The target is an HTH asnC-type domain-containing protein from Bacillales.

Target sequence: MLDHIDHQILDLLRKNSRLTYTDIGKQINMSSPAVKSRIERLEDNVIKRYTIEVNNKELNKGIHGFVLFQTTKCERLTNYCEKNSNIINLWRISGESNYLAEVVCEEISELEQISKDTTHFAFSNILSVLGKYNVCDH

Starting minibinder sequence: SRLRSAVRAAADAEDGSIMVKLTVYVDDDGEVERYVFLLEVEPDGTFSVFADARAAKLLRNPEVREIIEEVVRRVRQ

The two are predicted to dock like this:
């Protein structure tokens, strides 16, 4: 069971996972060893992984798109998506389509290839970015 | 022709953005066509529009743009 201190530590790590035990201890008034002990337990039971957010344009991955899937073969689809490094997020959604995949890749053909790769077990609709906008009327 | 719209799904992303699936229906002389848009709405009020090639042409219609902007405003309320 997580206590209030565990939640404070998790919130700090969500904002900056490179905080040291000392940095966290200063913020929540705990010793570094006490913070370390809690984080190690959280890493065993609560924290699944640490990850990074990447500027994909700097990696020449400037194509950003989404794929809506409709499938009854959910395990085949999720296995495919897990193995495709261009698929950076996958959501189960409601409606006629039951999965939404977020894709970042180098070329538009890689986005189109996802539809071809999955044609035998899913219907797909590829959604490409048309533009970025701001609402004019606040 | 007549335009109708419906939000079919919404999901929150970890970075605070909201993903909205918007369907626009165009009734042209009794023939109803549906067009799907995905909106990625940022916390600062900017948004991105994703669509297939068929729906992309519909975005040129000012009424469709106004529907999208209204959806974005409602999502941020």
């Amino acid at each position: 069971m997580l206590d209030h201190i565990d939640h404070q530590i998790l919130d700090l790590l969500r904002k900056n996972s490179r905080l040291t035990y000392t940095d966290i201890g200063k913020q929540i008034n705990m010793s570094s060893p006490a913070v370390k002990s809690r984080i190690e337990r959280l890493e065993d039971n609560v924290i699944k992984r640490y990850t990074i957010e990447v500027n994909n344009k700097e990696l020449n991955k400037g194509i950003h798109g989404f794929v809506l899937f409709q499938t009854t073969k959910c395990e085949r689809l999720t296995n495919y998506c897990e193995k495709n490094s261009n698929i950076i997020n996958l959501w189960r959604i409601s409606g006629e389509s039951n999965y939404l995949a977020e894709v970042v890749c180098e070329e538009i053909s890689e986005l189109e290839q996802i539809s071809k790769d999955t044609t035998h077990f899913a219907f797909s609709n590829i959604l490409s970015v048309l533009g970025k906008y701001n609402v004019c009327d606040h | 022709s007549r335009l109708r719209s419906a939000v079919r799904a919404a999901a929150d992303a970890e970075d605070g953005s909201i993903m909205v699936k918007l369907t626009v229906y165009v009734d042209d002389d009794g023939e109803v066509e549906r067009y799907v848009f995905l909106l990625e709405v940022e916390p600062d009020g900017t948004f991105s529009v994703f669509a297939d090639a068929r729906a992309a042409k519909l975005l040129r219609n000012p009424e469709v743009r106004e529907i999208i902007e209204e959806v974005v405003r409602r999502v941020r309320q």

All structures and outcomes here are computed predictions, untested by experiment.

The first step, Arg4Leu/Arg74Glu, leaves predicted binding about the same. Binder position 4 is in the first strand and position 74 in the second helix, and neither holds a steady contact with the target before or after. A few polar contacts appear elsewhere and one packing contact goes, with no net benefit. The starting sequence remains the working design.

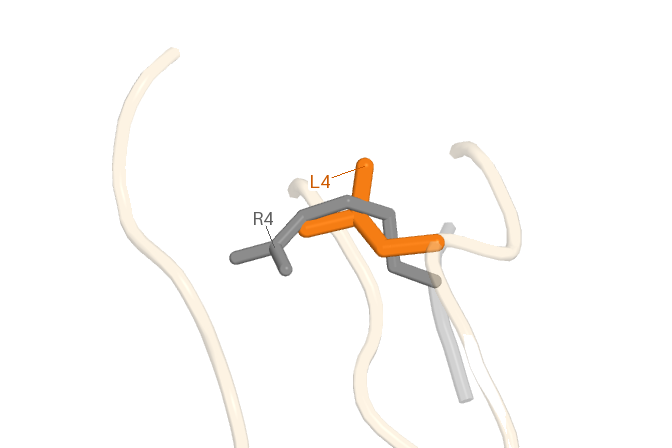
Arg4Leu, with the old side chain gray and the new one orange; target residues, blue in the close-ups, are too distant to appear here. Dashes in these pictures mark polar contacts in a single prediction; the description keeps to bonds found in a majority of the models.

Leu38Phe is predicted to weaken binding. Leu38, in the binder's third strand, rests against a hydrophobic patch made by the target's Phe66, Leu100 and Leu127. With phenylalanine there, the binder can no longer be placed reliably on the target. The chemistry is still hydrophobic, so the likely problem is the size and shape of the ring.

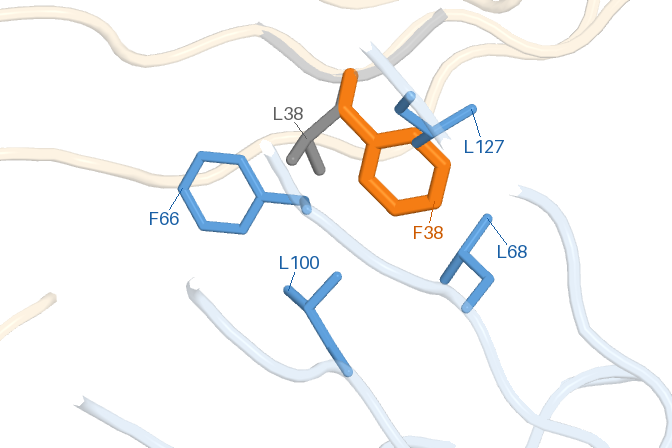
Leu38Phe, laid onto the earlier design's pose, with target Phe66, Leu68, Leu100 and Leu127.

Phe50Met comes out behind in the prediction. From the binder's fourth strand, Phe50 spans two stretches of the target, His64 to Phe66 and Leu127 to Val129. The methionine variant has no dependable binding pose. A narrow, flexible side chain probably cannot cover this surface the way a flat ring does.

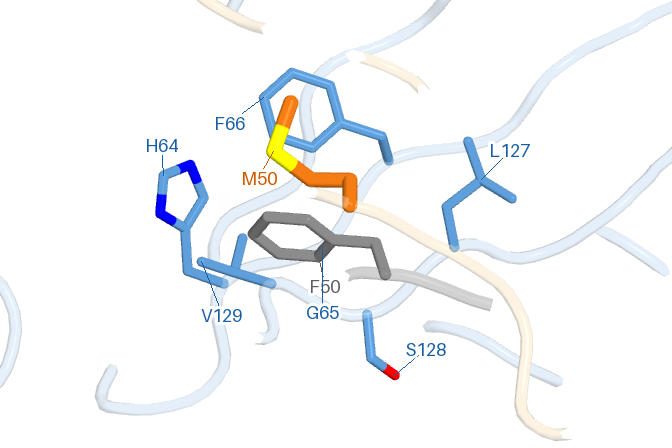
Phe50Met with target His64, Gly65, Phe66, Leu127, Ser128 and Val129.

With Arg34Tyr, the prediction is essentially unchanged. Arg34, in the binder's third strand, forms a salt bridge with the target's Glu96, while the tyrosine finds no lasting partner. That bridge appears dispensable, as solvent-exposed charge pairs often are. With nothing gained, the working design keeps its arginine.

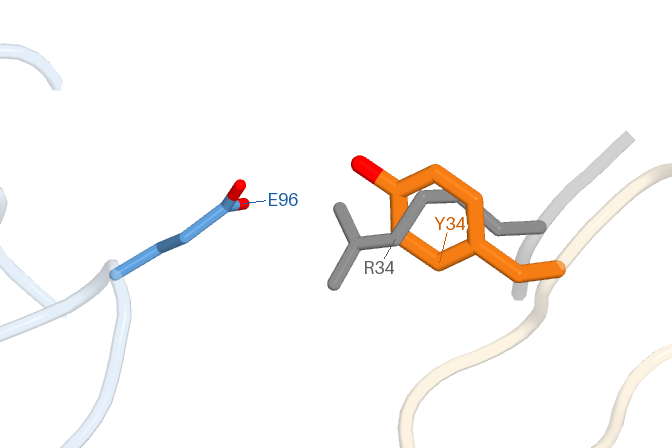
Arg34Tyr with target Glu96.

Leu38Phe/Arg73Met is disfavored by the calculation. Besides changing Leu38 at the hydrophobic patch, it replaces Arg73, which lies against the target's Val135 from the binder's second helix. The resulting pose is too uncertain to read new contacts from. Leu38Phe already does similar harm alone, so this step says little about methionine at position 73.

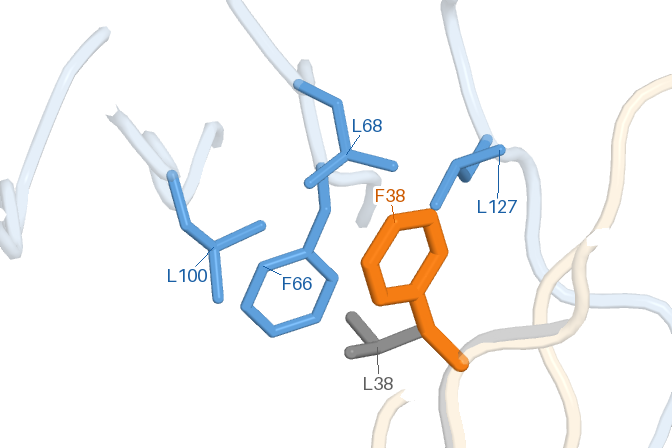
Leu38Phe in the double mutant, superimposed on the earlier pose, with target Phe66, Leu68, Leu100 and Leu127.

Leu59Phe is predicted to strengthen binding greatly. In the binder's first helix, Leu59 touches only the target's Leu130, whereas phenylalanine keeps that contact and also reaches Tyr133. Elsewhere, binder Asp52 gains packing and a hydrogen bond with target Asn125, and binder Leu38 loses touch with target Leu127. The larger ring plausibly fills space that leucine leaves open, joining an aliphatic and an aromatic neighbor into one cluster. This variant becomes the working design.

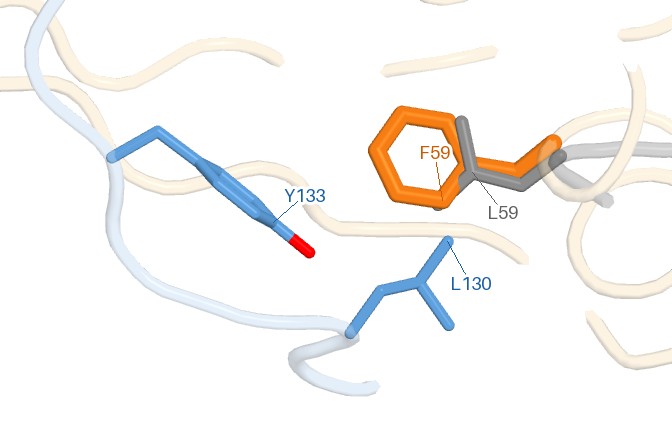
Leu59Phe with target Leu130 and Tyr133.

Val49Phe/Glu69Gln comes out far behind in the prediction. Val49, in the binder's fourth strand, makes backbone hydrogen bonds with the target's Leu130 and Gly131 and nestles against Leu130 and Tyr133. Glu69, in the second helix, only grazes target Val135 and His138. The variant yields no trustworthy pose. Crowding is a reasonable guess, since binder Phe59 already leans on the same target side chains as Val49, but the two mutations are not tested separately.

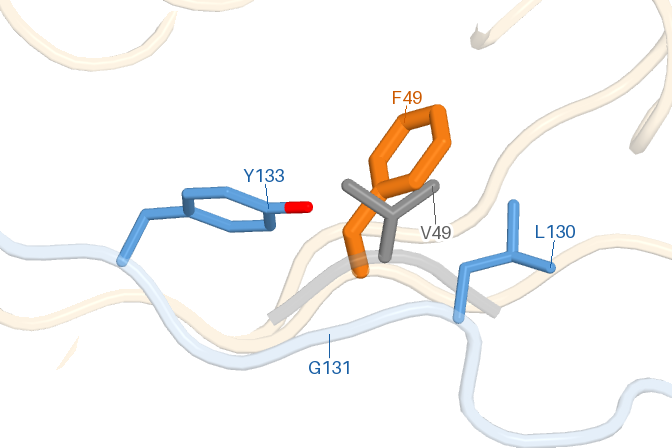
Val49Phe with target Leu130, Gly131 and Tyr133.

Leu38Glu/Glu40Arg is predicted to diminish binding sharply. Both are in the binder's third strand, where Leu38 contacts the target's Phe66 and Leu100, and Glu40 sits near the like charge of target Glu102. Reversing that charge could relieve repulsion, but the step also puts a carboxylate where a hydrophobic patch would have to bury it. The cost of stripping its water may dominate, although the pose is too uncertain to check either effect.

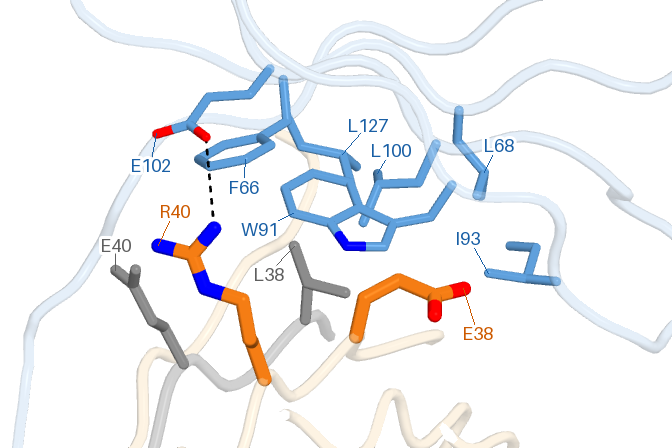
Leu38Glu/Glu40Arg with target residues including Phe66, Leu100, Glu102 and Leu127.

The calculation strongly disfavors the next pair, Ser48Gln/Asp52Glu. In the binder's fourth strand, Ser48 just brushes the target's Gly131 and Lys132, and glutamine settles against Lys132. In the following loop, Glu52 still touches target Asn125 but lacks the hydrogen bond that aspartate makes. Binder Ala56 also loses target Leu130, while binder Phe37 and Leu38 gain packing. The longer side chain at 52 may spoil the hydrogen bond geometry, though position 48 could share the blame.

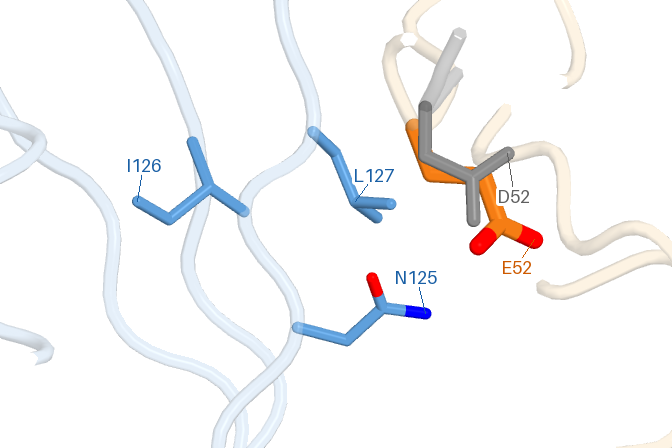
Asp52Glu with target Asn125, Ile126 and Leu127.

Ala13Arg/Arg65Pro is predicted to boost binding. Ala13, in the binder's first strand, hardly reaches the target's Trp91, but arginine lies against that ring and forms a salt bridge with target Glu102. In the second helix, proline gives up the contact of Arg65 with target Tyr133. Among other shifts, binder Glu42 gains a salt bridge with target Lys132. Arg13 is the likelier contributor, since it suits both an aromatic face and a carboxylate, but its effect is not isolated. Both mutations enter the working design.

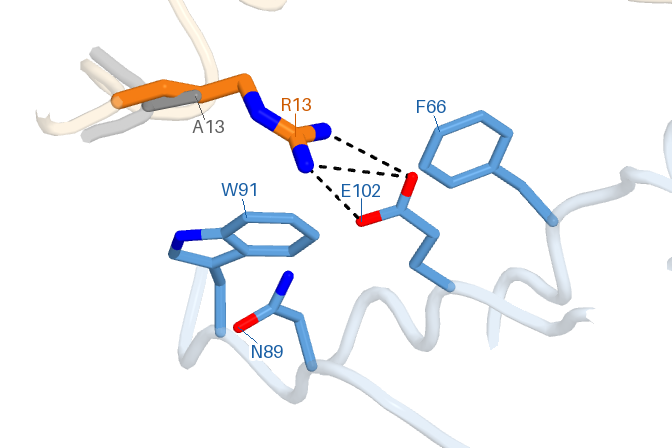
Ala13Arg with target Phe66, Asn89, Trp91 and Glu102.

Arg13Asn/Thr46Pro is predicted to weaken binding severely. Asn13 touches the target's Trp91 and hydrogen bonds to it, but the salt bridge with target Glu102 is gone. In the binder's fourth strand, position 46 trades target Asn134 for Lys132. The Glu42 salt bridge disappears too, as does the contact between binder Ala56 and target Leu130. Proline lacks a backbone NH and generally fits strands poorly, so strand distortion may add to the loss of charge.

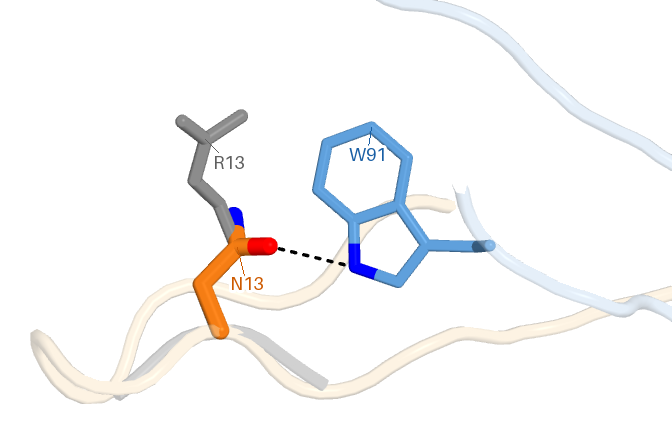
Arg13Asn with target Trp91, the old binder laid onto the new pose.

Ala11Ile/Asp52Asn comes out ahead in the prediction. Position 11, in the binder's first strand, contacts the target's Trp91 with either side chain, and binder Met19 now touches that ring as well. Asn52 keeps the hydrogen bond to target Asn125 with less packing, while the Glu42 salt bridge and the contact of binder Leu38 with target Leu127 drop out. Isoleucine may cover the tryptophan more fully, and asparagine preserves the reach of aspartate without its charge. Either could account for the gain, and both are carried forward.

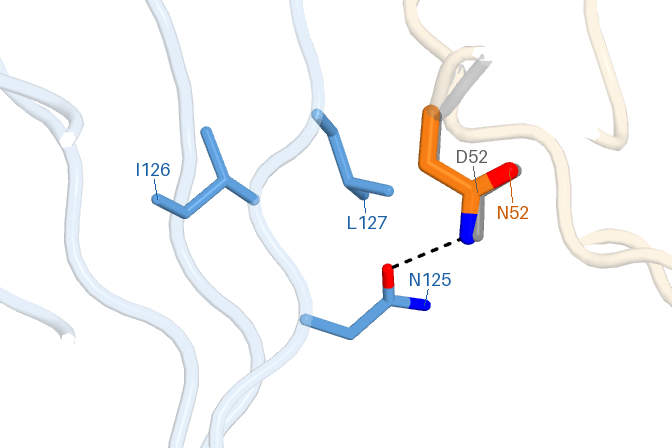
Asp52Asn with target Asn125, Ile126 and Leu127.

Thr46His/Ala51Phe is heavily disfavored by the calculation. These fourth-strand positions keep their own contacts: His46 touches the target's Asn134, and Phe51 retains the backbone bond to Ser128 and the packing against Leu130. The losses show up nearby, where binder Val49 gives up its backbone hydrogen bonds to target Leu130 and Gly131, and binder Phe59 leaves Leu130. The added bulk seems to pry the paired strands apart.

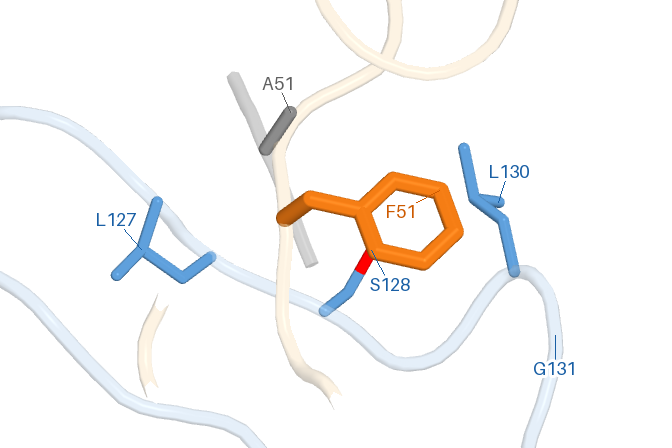
Ala51Phe with target Leu127, Ser128, Leu130 and Gly131.

Arg13Asn/Phe47Ile is predicted to diminish binding. Asn13 loses the salt bridge with the target's Glu102 and only skims Trp91. In the binder's fourth strand, Ile47 keeps the backbone bond to target Tyr133 and the packing against Tyr133 and Val135, but misses Asn134. Binder Phe59 also parts from Tyr133, and new contacts by binder Thr46 do not make up the difference. Both variants with Asn13 fall behind, which suggests that the arginine matters, although each carries a second mutation.

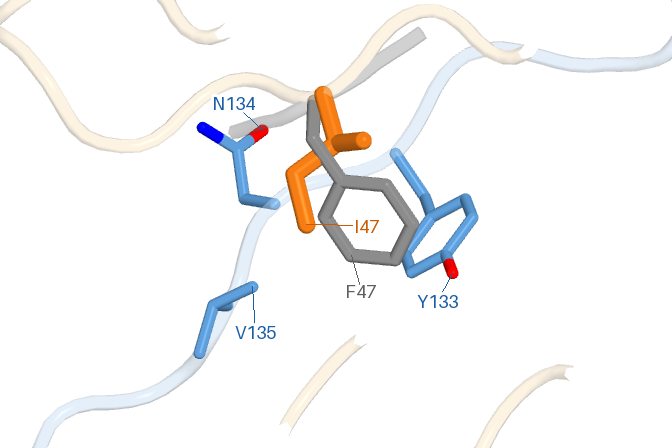
Phe47Ile with target Tyr133, Asn134 and Val135.

Arg8Val/Phe50Met falls behind the working design in the prediction. Met50 holds on to the target's Phe66, Ser128 and Val129 but loses His64, Gly65 and Leu127. In the binder's first strand, position 8 goes from a glancing contact with target Ser94 to a backbone hydrogen bond, and binder Lys21 exchanges packing against target Leu68 for hydrogen bonds to Ser94 and Ser97. As Phe50Met is also disfavored alone, these polar gains probably fail to replace the ring's coverage.

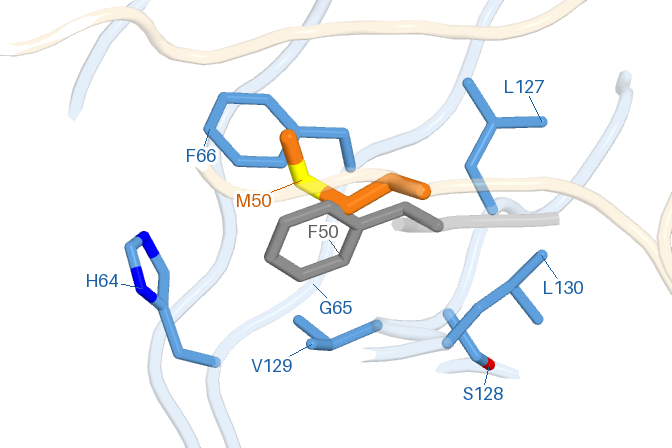
Phe50Met with target His64 to Phe66 and Leu127 to Leu130.

Lys21Phe/Arg73Glu is predicted to weaken binding. Position 21, in the binder's second strand, still touches the target's Leu68, and position 73 still touches target Val135, so the contacts do not explain the result. Neither mutation is kept.

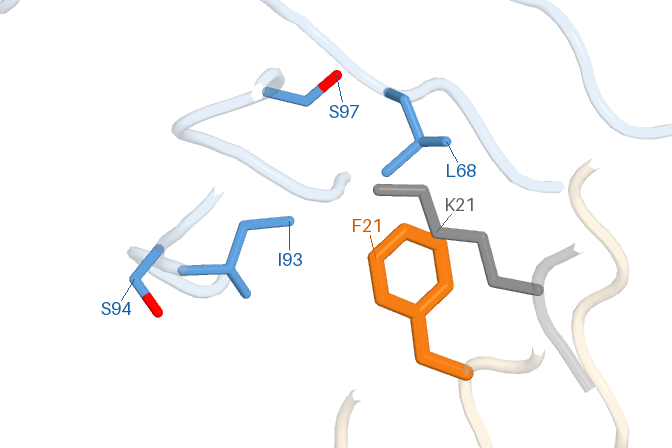
Lys21Phe with target Leu68, Ile93, Ser94 and Ser97.

The best design overall carries Ala11Ile/Ala13Arg/Asp52Asn/Leu59Phe/Arg65Pro. It comes out far ahead of the start in the prediction, and its interface is modelled with confidence.

Final sequence: SRLRSAVRAAIDREDGSIMVKLTVYVDDDGEVERYVFLLEVEPDGTFSVFANARAAKLFRNPEVPEIIEEVVRRVRQ

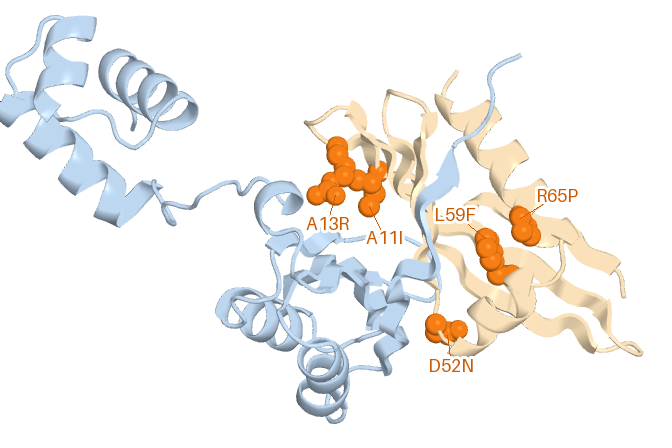
The whole final complex, with the target pale blue, the binder pale orange and the side chains that differ from the start as orange spheres.

For this target, the predictions favor a binder strand that pairs with the target's Ser128 to Tyr133 stretch through the backbones of Phe47, Val49 and Ala51. They favor a broad aromatic ring at binder position 50 and another at 59, where it can reach both Leu130 and Tyr133 of the target. Binder position 38 does best as leucine, against target Phe66 and Leu100. With less certainty, since the mutations come in pairs, they favor isoleucine at 11 and arginine at 13 around target Trp91, with the arginine also pairing with Glu102, and a short hydrogen-bonding side chain at 52 for target Asn125.

The changes to avoid, on the same computed evidence, are a ring at binder position 38 and methionine at 50. Paired mutations also argue against a charge at 38, asparagine at 13, and proline or extra bulk in the pairing strand at 46, 49 and 51. Added hydrophobic surface is favored where there seems to be room for it and the backbone pairing stays intact.